# Editing a minibinder against an IS4 family transposase

The target is an IS4 family transposase from Paraburkholderia.

Target sequence: SWRIFWLTMISRCAPQAPAEAAFTSTEMDLLERLVPDLPAAAQAPPLLRNLIKVARLGGYLARASDAPPGNTVTWRGMQRLTDIQLGYELALNRSG

Starting binder sequence: DRELLLEASSQMVEEAGREKGLSERDIRRALRRARRIVESSPSVEEGVARFLRFFLEWILRNQ

The predicted pose of the binder on its target:
Amino acid sequence: SWRIFWLTMISRCAPQAPAEAAFTSTEMDLLERLVPDLPAAAQAPPLLRNLIKVARLGGYLARASDAPPGNTVTWRGMQRLTDIQLGYELALNRSG
Amino acid sequence: DRELLLEASSQMVEEAGREKGLSERDIRRALRRARRIVESSPSVEEGVARFLRFFLEWILRNQ
């Protein structure tokens, strides 16, 4: 719940803020690997670009006629990203 | 909601600080500053803006 609150507030109050204001370096790296850019989204500010990727991970289709992603798909996407990051970090510990 | 802002600011400081390998002492110091910023702000929106300025400067200085 705190994550959706923060994403909502920063998108509203500081949409031009760098993505580091809302995402860790690991989260951004994983999103880049997991969710390719759509052509139109490549020109979005970095914060919005990553927010859209989170929503797409949660099921947001990002069609041209779609409304902006709502809280449900964004929350779902954040849950998936958190689980993926846990697996990623566990794999790193086995390698080290 | 001020409680959510306190939680969000704390989590952002914790996650970024640990990712950069900062000591527990440095993270706690940043957490205290973040809490003070949020608690002294007259509104949630001003708290977001003030915390964000602190957080981004803190991130850059701890590169």

All structures and outcomes here are computed, not measured, with each effect judged by comparing predicted interfaces.

## Mutant 1: F to M at position 55

This mutant is predicted to bind far less strongly than the starting design, which remains the running best. The binder's F55, in helix 3, only grazes target E20 and A21, yet with methionine the complex cannot be modelled reliably. Such light contact does not explain the loss, though the ring may help support the binder's own fold.

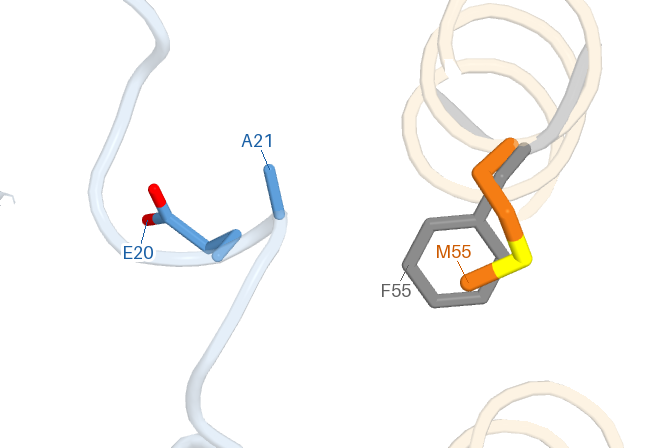
F to M at position 55, laid onto the earlier pose near target E20 and A21, with the old side chain gray, the new one orange and target residues blue. In every panel, a dashed line is a polar contact in that particular model; the text counts only contacts that most of the models share.

## Mutant 2: M to I at position 12, E to I at position 45

For predicted binding, this pair is strongly detrimental. The binder's M12, in helix 1, lies against target W2, W6 and A22, while its E45, in helix 3, touches target C13. The mutant has no dependable placement. Shorter, branched isoleucine may fit between the tryptophans less well than flexible methionine, but either edit could be responsible.

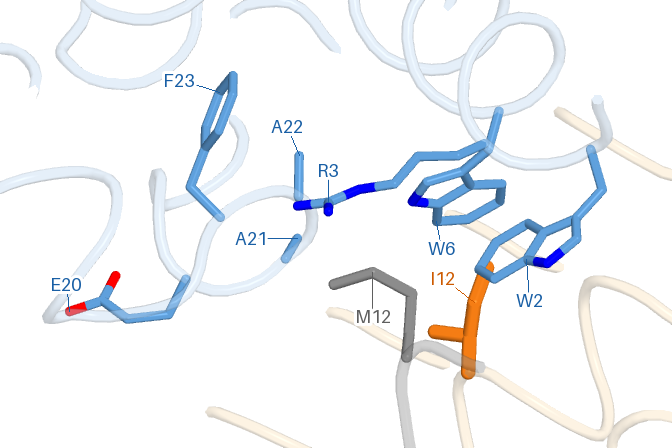
M to I at position 12, with target W2, W6 and A22.

## Mutant 3: E to Q at position 7, L to K at position 52

The expected outcome is a large loss of binding. In the running best, binder E7 rests on target W2, and binder L52 sits among target W6, I10 and A21. The mutant's position is uncertain. Placing a charged lysine in that nonpolar patch is the likelier cause, although the two edits are not separated.

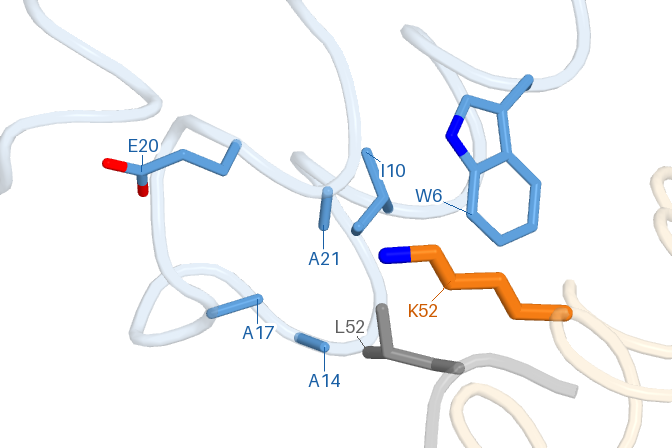
L to K at position 52, with target W6, I10 and A21.

## Mutant 4: L to Y at position 5

Following this edit, predicted binding is sharply reduced. The binder's L5, in helix 1, meets the rings of target F5 and W6, and tyrosine leaves no trustworthy arrangement of the two chains. The site probably suits a compact aliphatic side chain better than a larger ring bearing a hydroxyl.

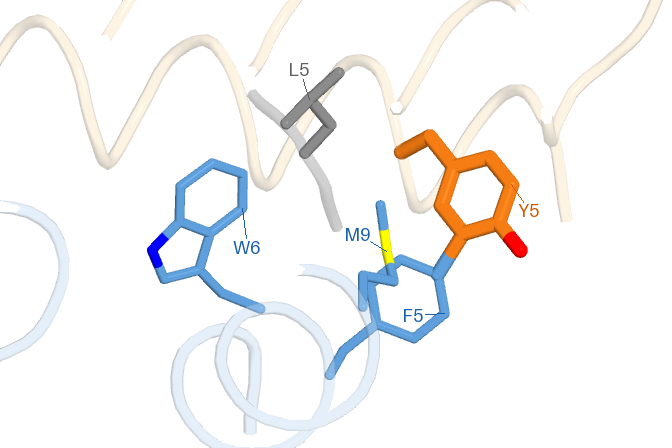
L to Y at position 5, with target F5, W6 and M9.

## Mutant 5: L to M at position 4, E to Q at position 15

The prediction places this mutant far above the running best. In helix 1, binder L4 touches only target F5, whereas the longer M4 also reaches S1 and W2. Binder E15 lies on target W2 but close to the like charge of target E27. Neutral Q15 keeps the W2 contact, adds target T24 and removes that pairing of negative charges. Elsewhere, binder E45 gains a salt bridge with target R12.

Broader nonpolar contact and relief of repulsion are both plausible reasons, and neither edit can take the credit alone. Both are carried forward in the new running best.

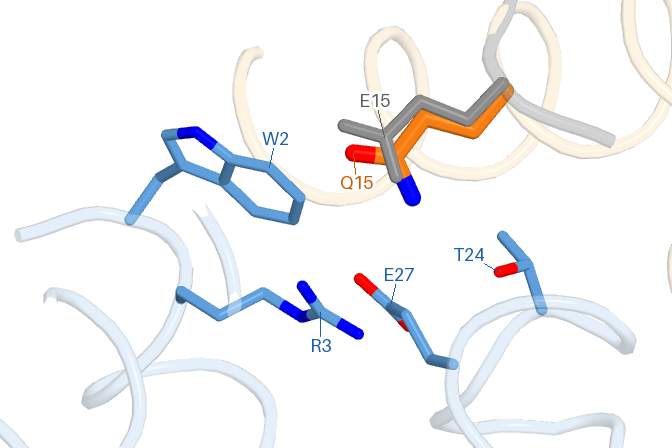
E to Q at position 15, with target W2, T24 and E27.

## Mutant 6: Q to I at position 11, E to D at position 45

This mutant is expected to lose much of the affinity of the running best. Binder Q11 lies against target W2, and binder E45 now pairs with target R12. No reliable complex emerges after the edits. Aspartate keeps the charge with less reach, and isoleucine puts a branched, nonpolar group in place of an amide; either might disturb the fit.

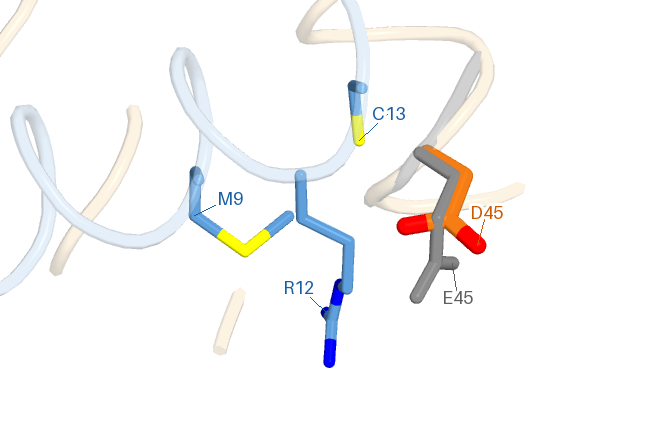
E to D at position 45, laid onto the earlier pose near target M9, R12 and C13.

## Mutant 7: Q to N at position 11, L to F at position 56

The modelled mutant binds far less strongly than the running best. Binder N11 still touches target W2. In helix 3, binder F56 keeps leucine's contacts with target P18 and A21 and adds E20. The contacts do not account for the drop, and they show that touching more of the target need not improve a design.

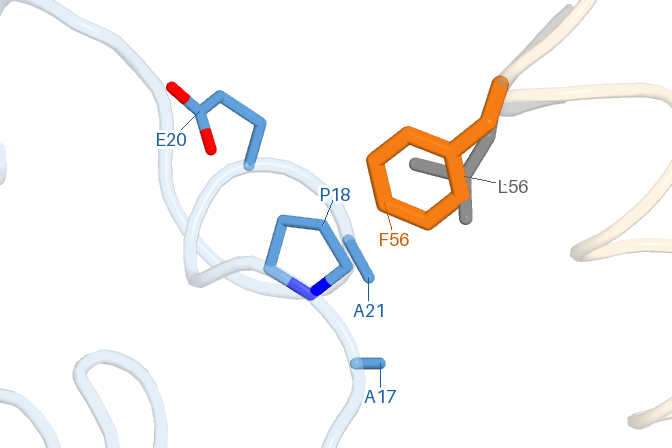
L to F at position 56, with target P18, E20 and A21.

## Mutant 8: E to L at position 45

For computed binding, this edit is highly detrimental. Leucine cannot form the salt bridge that binder E45 makes with target R12, and the binder's placement becomes doubtful. Since isoleucine and aspartate here also appear in mutants that fare poorly, the position may prefer a side chain that is both long and polar.

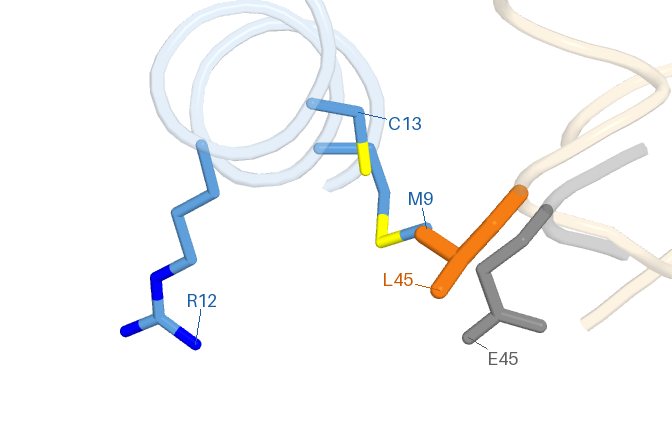
E to L at position 45, with target M9, R12 and C13.

## Mutant 9: Q to I at position 15, L to I at position 56

The predicted result is a steep loss in engagement of the target. Binder Q15 spans target W2 and T24, and binder L56 covers target P18 and A21. The mutant settles into no convincing position. Isoleucine branches next to the backbone, which could spoil the helical fit at either site.

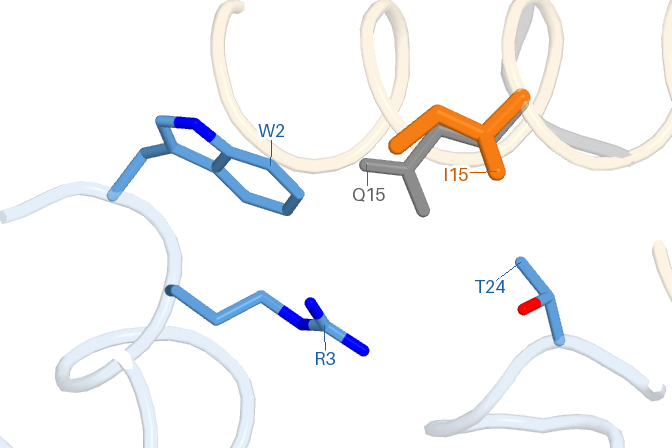
Q to I at position 15, laid onto the earlier pose near target W2, R3 and T24.

## Mutant 10: Q to E at position 15, E to H at position 19

After these edits, modelled binding is greatly reduced. The binder's E19, in helix 1, touches target T24 and hydrogen bonds to S25 and T26, including their backbone. The mutant cannot be positioned with confidence. Histidine is unlikely to reproduce those bonds, and E15 restores a negative charge near target E27, so both edits are suspect.

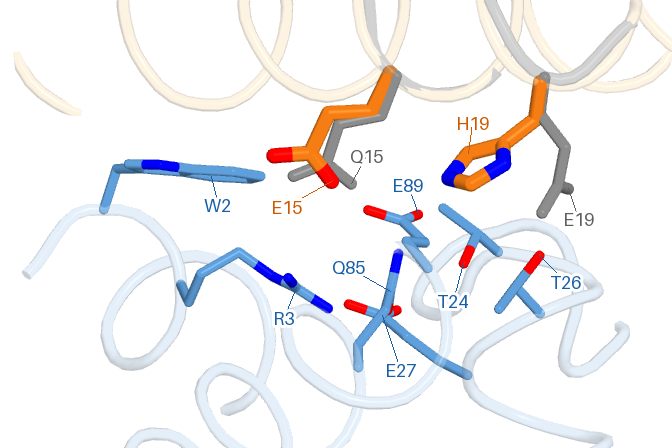
E to H at position 19 and Q to E at position 15, with target W2, T24, T26 and E27.

## Mutant 11: Q to I at position 15, L to R at position 56

In the calculation, this pair falls far below the running best, and no credible complex is found. Binder position 15 again loses the amide that lies by target W2 and T24, while position 56 brings a long, charged arginine to nonpolar target P18 and A21. Because I15 is shared with mutant 9, the loss cannot be pinned on arginine.

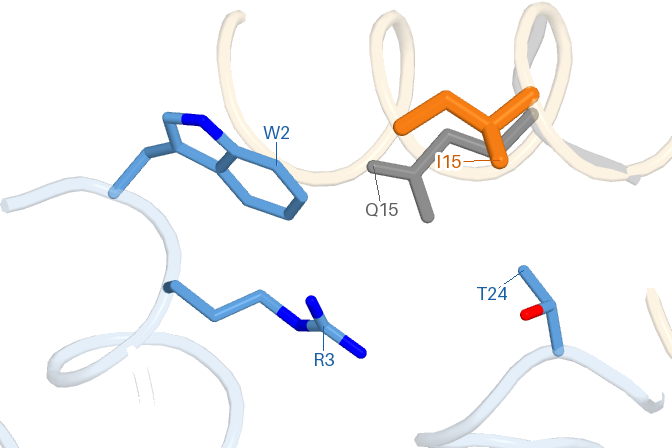
Q to I at position 15, laid onto the earlier pose beside target W2, R3 and T24.

## Mutant 12: Q to M at position 11

This mutant is predicted to lose a great deal of affinity. Methionine might seem a natural partner for target W2, which binder Q11 touches, yet the binding geometry becomes uncertain. That contact alone does not explain why. Glutamine may offer a useful combination of length and a polar tip, which would also fit the results with isoleucine and asparagine.

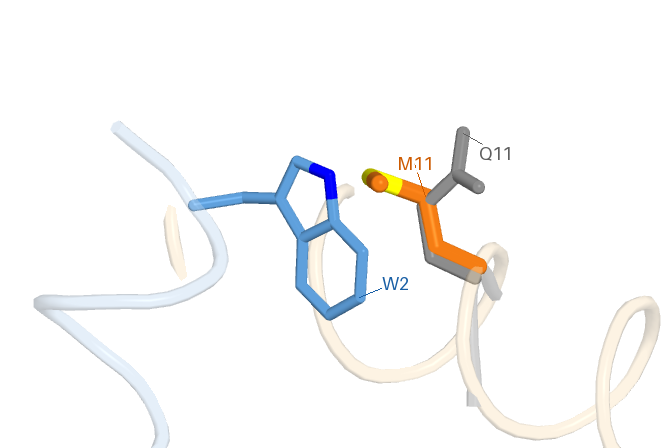
Q to M at position 11, laid onto the earlier pose beside target W2.

## Mutant 13: M to E at position 4

Predicted binding is far weaker than for the running best. Binder M4 reaches target S1, W2 and F5, but E4 retains only F5. The salt bridge from binder E45 to target R12 also disappears. A carboxylate is probably a poor substitute for methionine against this aromatic surface.

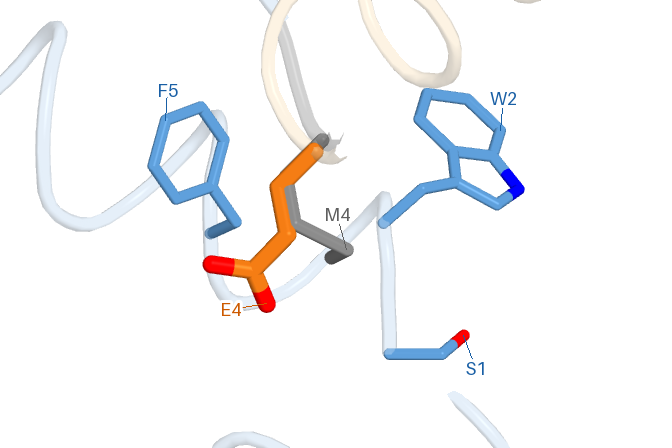
M to E at position 4, with target S1, W2 and F5.

## Mutant 14: Q to D at position 11, F to Y at position 51

These edits are expected to be very detrimental to binding. Binder Q11 contacts target W2, and binder F51, in helix 3, contacts target W6. The model gives the mutant no secure placement. A short acid beside one tryptophan or an added hydroxyl beside the other could each be costly to shield from water.

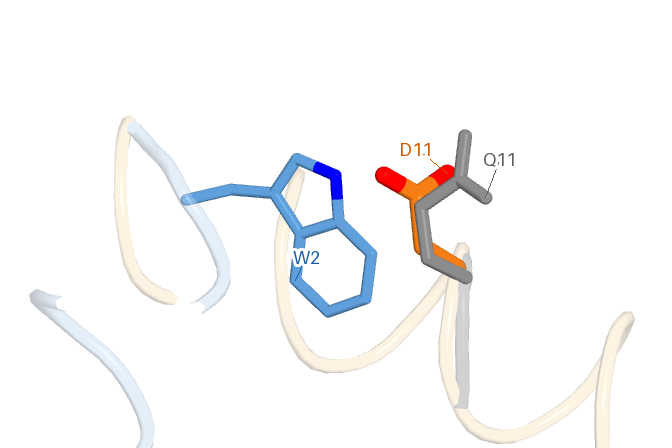
Q to D at position 11, with target W2.

## Mutant 15: E to I at position 19, F to Y at position 51

The computed outcome is a major loss of binding, with the complex left unresolved. Isoleucine has no side-chain group to replace the hydrogen bonds from binder E19 to target S25 and T26. That is a reasonable explanation, but binder Y51, replacing the ring next to target W6, may contribute as well.

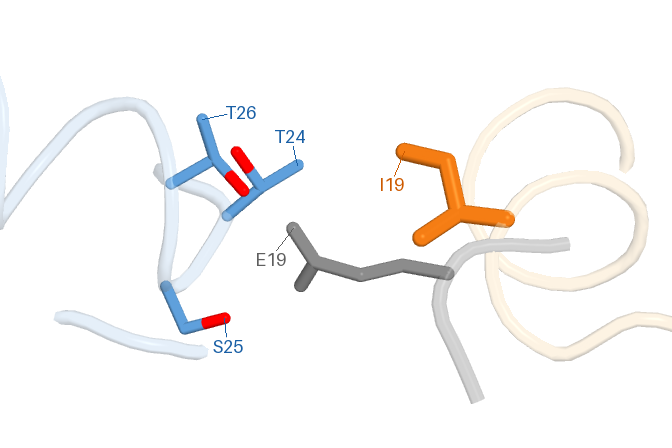
E to I at position 19, with target T24, S25 and T26.

## Mutant 16: E to W at position 7, M to I at position 12

Following this pair of edits, predicted binding falls steeply. Binder E7 and M12 both touch target W2, and M12 also meets W6 and A22. No firm arrangement is predicted for the mutant. A bulky tryptophan could crowd the site, although I12 recurs from mutant 2 and might be enough to cause the loss.

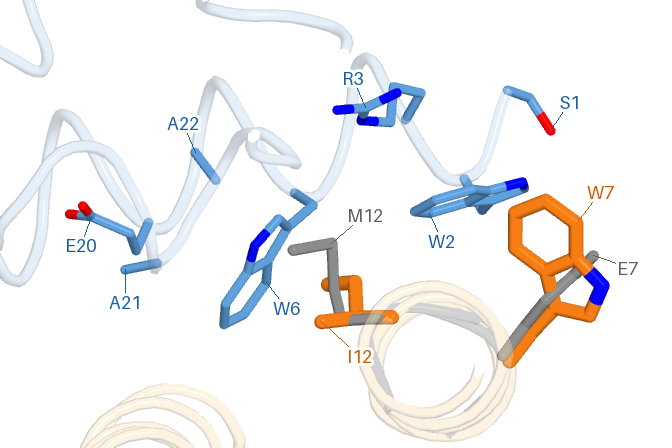
M to I at position 12 and E to W at position 7, laid onto the earlier pose near target W2, W6 and A22.

## Mutant 17: Q to I at position 11, Q to I at position 15

The prediction puts this mutant far below the running best. The two binder glutamines lie one helical turn apart, both against target W2, and replacing them leaves the docking unreliable. As in the other mutants carrying either isoleucine, a more hydrophobic surface does not seem to make up for a change in reach and polarity.

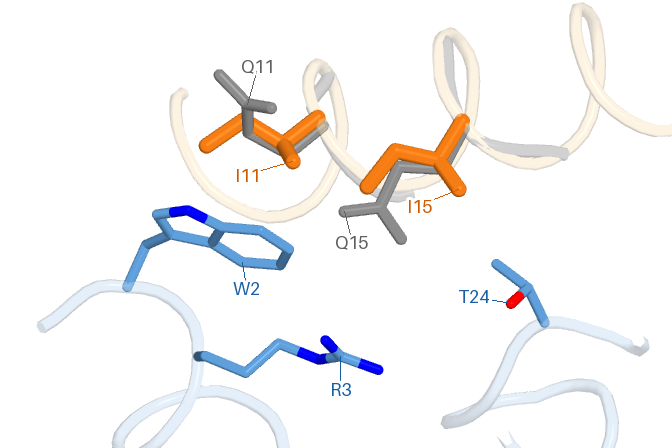
Q to I at positions 11 and 15, laid onto the earlier pose near target W2, R3 and T24.

## Mutant 18: I to L at position 59

This mutant is expected to gain affinity for the target and becomes the running best. In helix 3, binder I59 hardly reaches target E20, whereas L59 rests against it. Moving the branch away from the backbone may improve both that contact and the helix itself. The gain comes despite losing the salt bridge between binder E45 and target R12, so that bridge does not appear essential.

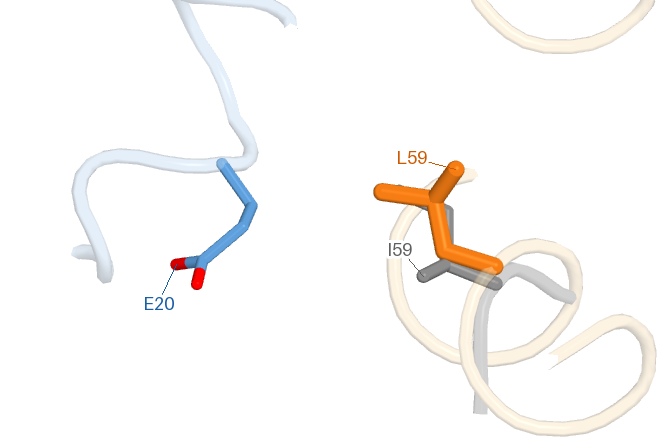
I to L at position 59, with target E20.

## The resulting design

The best design overall is mutant 18, which carries L to M at position 4, E to Q at position 15 and I to L at position 59. It is predicted to bind far better than the starting design, and its interface is modelled with confidence.

Final binder sequence: DREMLLEASSQMVEQAGREKGLSERDIRRALRRARRIVESSPSVEEGVARFLRFFLEWLLRNQ

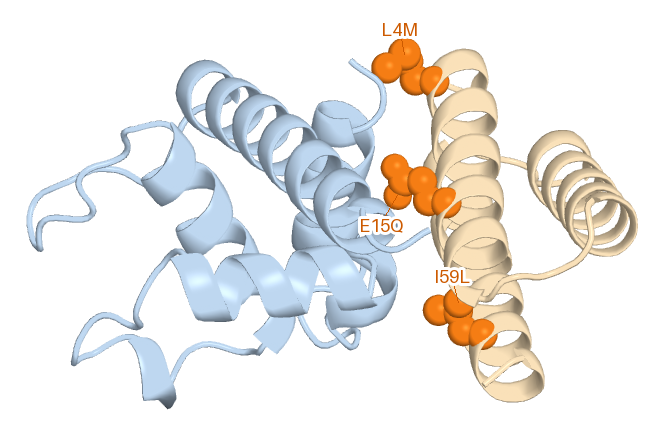
The final complex, with the target pale blue, the binder pale orange and the side chains that differ from the start as orange spheres.

## What this target wants from a binder

The predictions favor close, largely nonpolar coverage of target W2, F5 and W6. Binder helix 1 supplies it through flexible methionines at positions 4 and 12, leucine at 5 and small alanine at 8. Longer polar side chains complete this face: E7, Q11 and neutral Q15 lie against target W2, and E19 hydrogen bonds to target S25 and T26.

On binder helix 3, the favored design places V48, F51 and L52 over the patch formed by target W6, M9, I10, C13 and A21. Binder F55, L56 and L59 continue along target P18, E20 and A21. Glutamate is preferred at binder position 45, beside target C13, even without its salt bridge.

Single edits argue against glutamate at binder position 4, tyrosine at 5, methionine at 11, leucine at 45 and methionine at 55. With less certainty, paired edits warn against an acid at 15, a positive charge at 52 or 56, tyrosine at 51, replacing E19, and isoleucine at 11, 12 or 15. Across this interface, the predictions favor matching each side chain's length, shape and polarity to its site over simply adding bulk or hydrophobicity.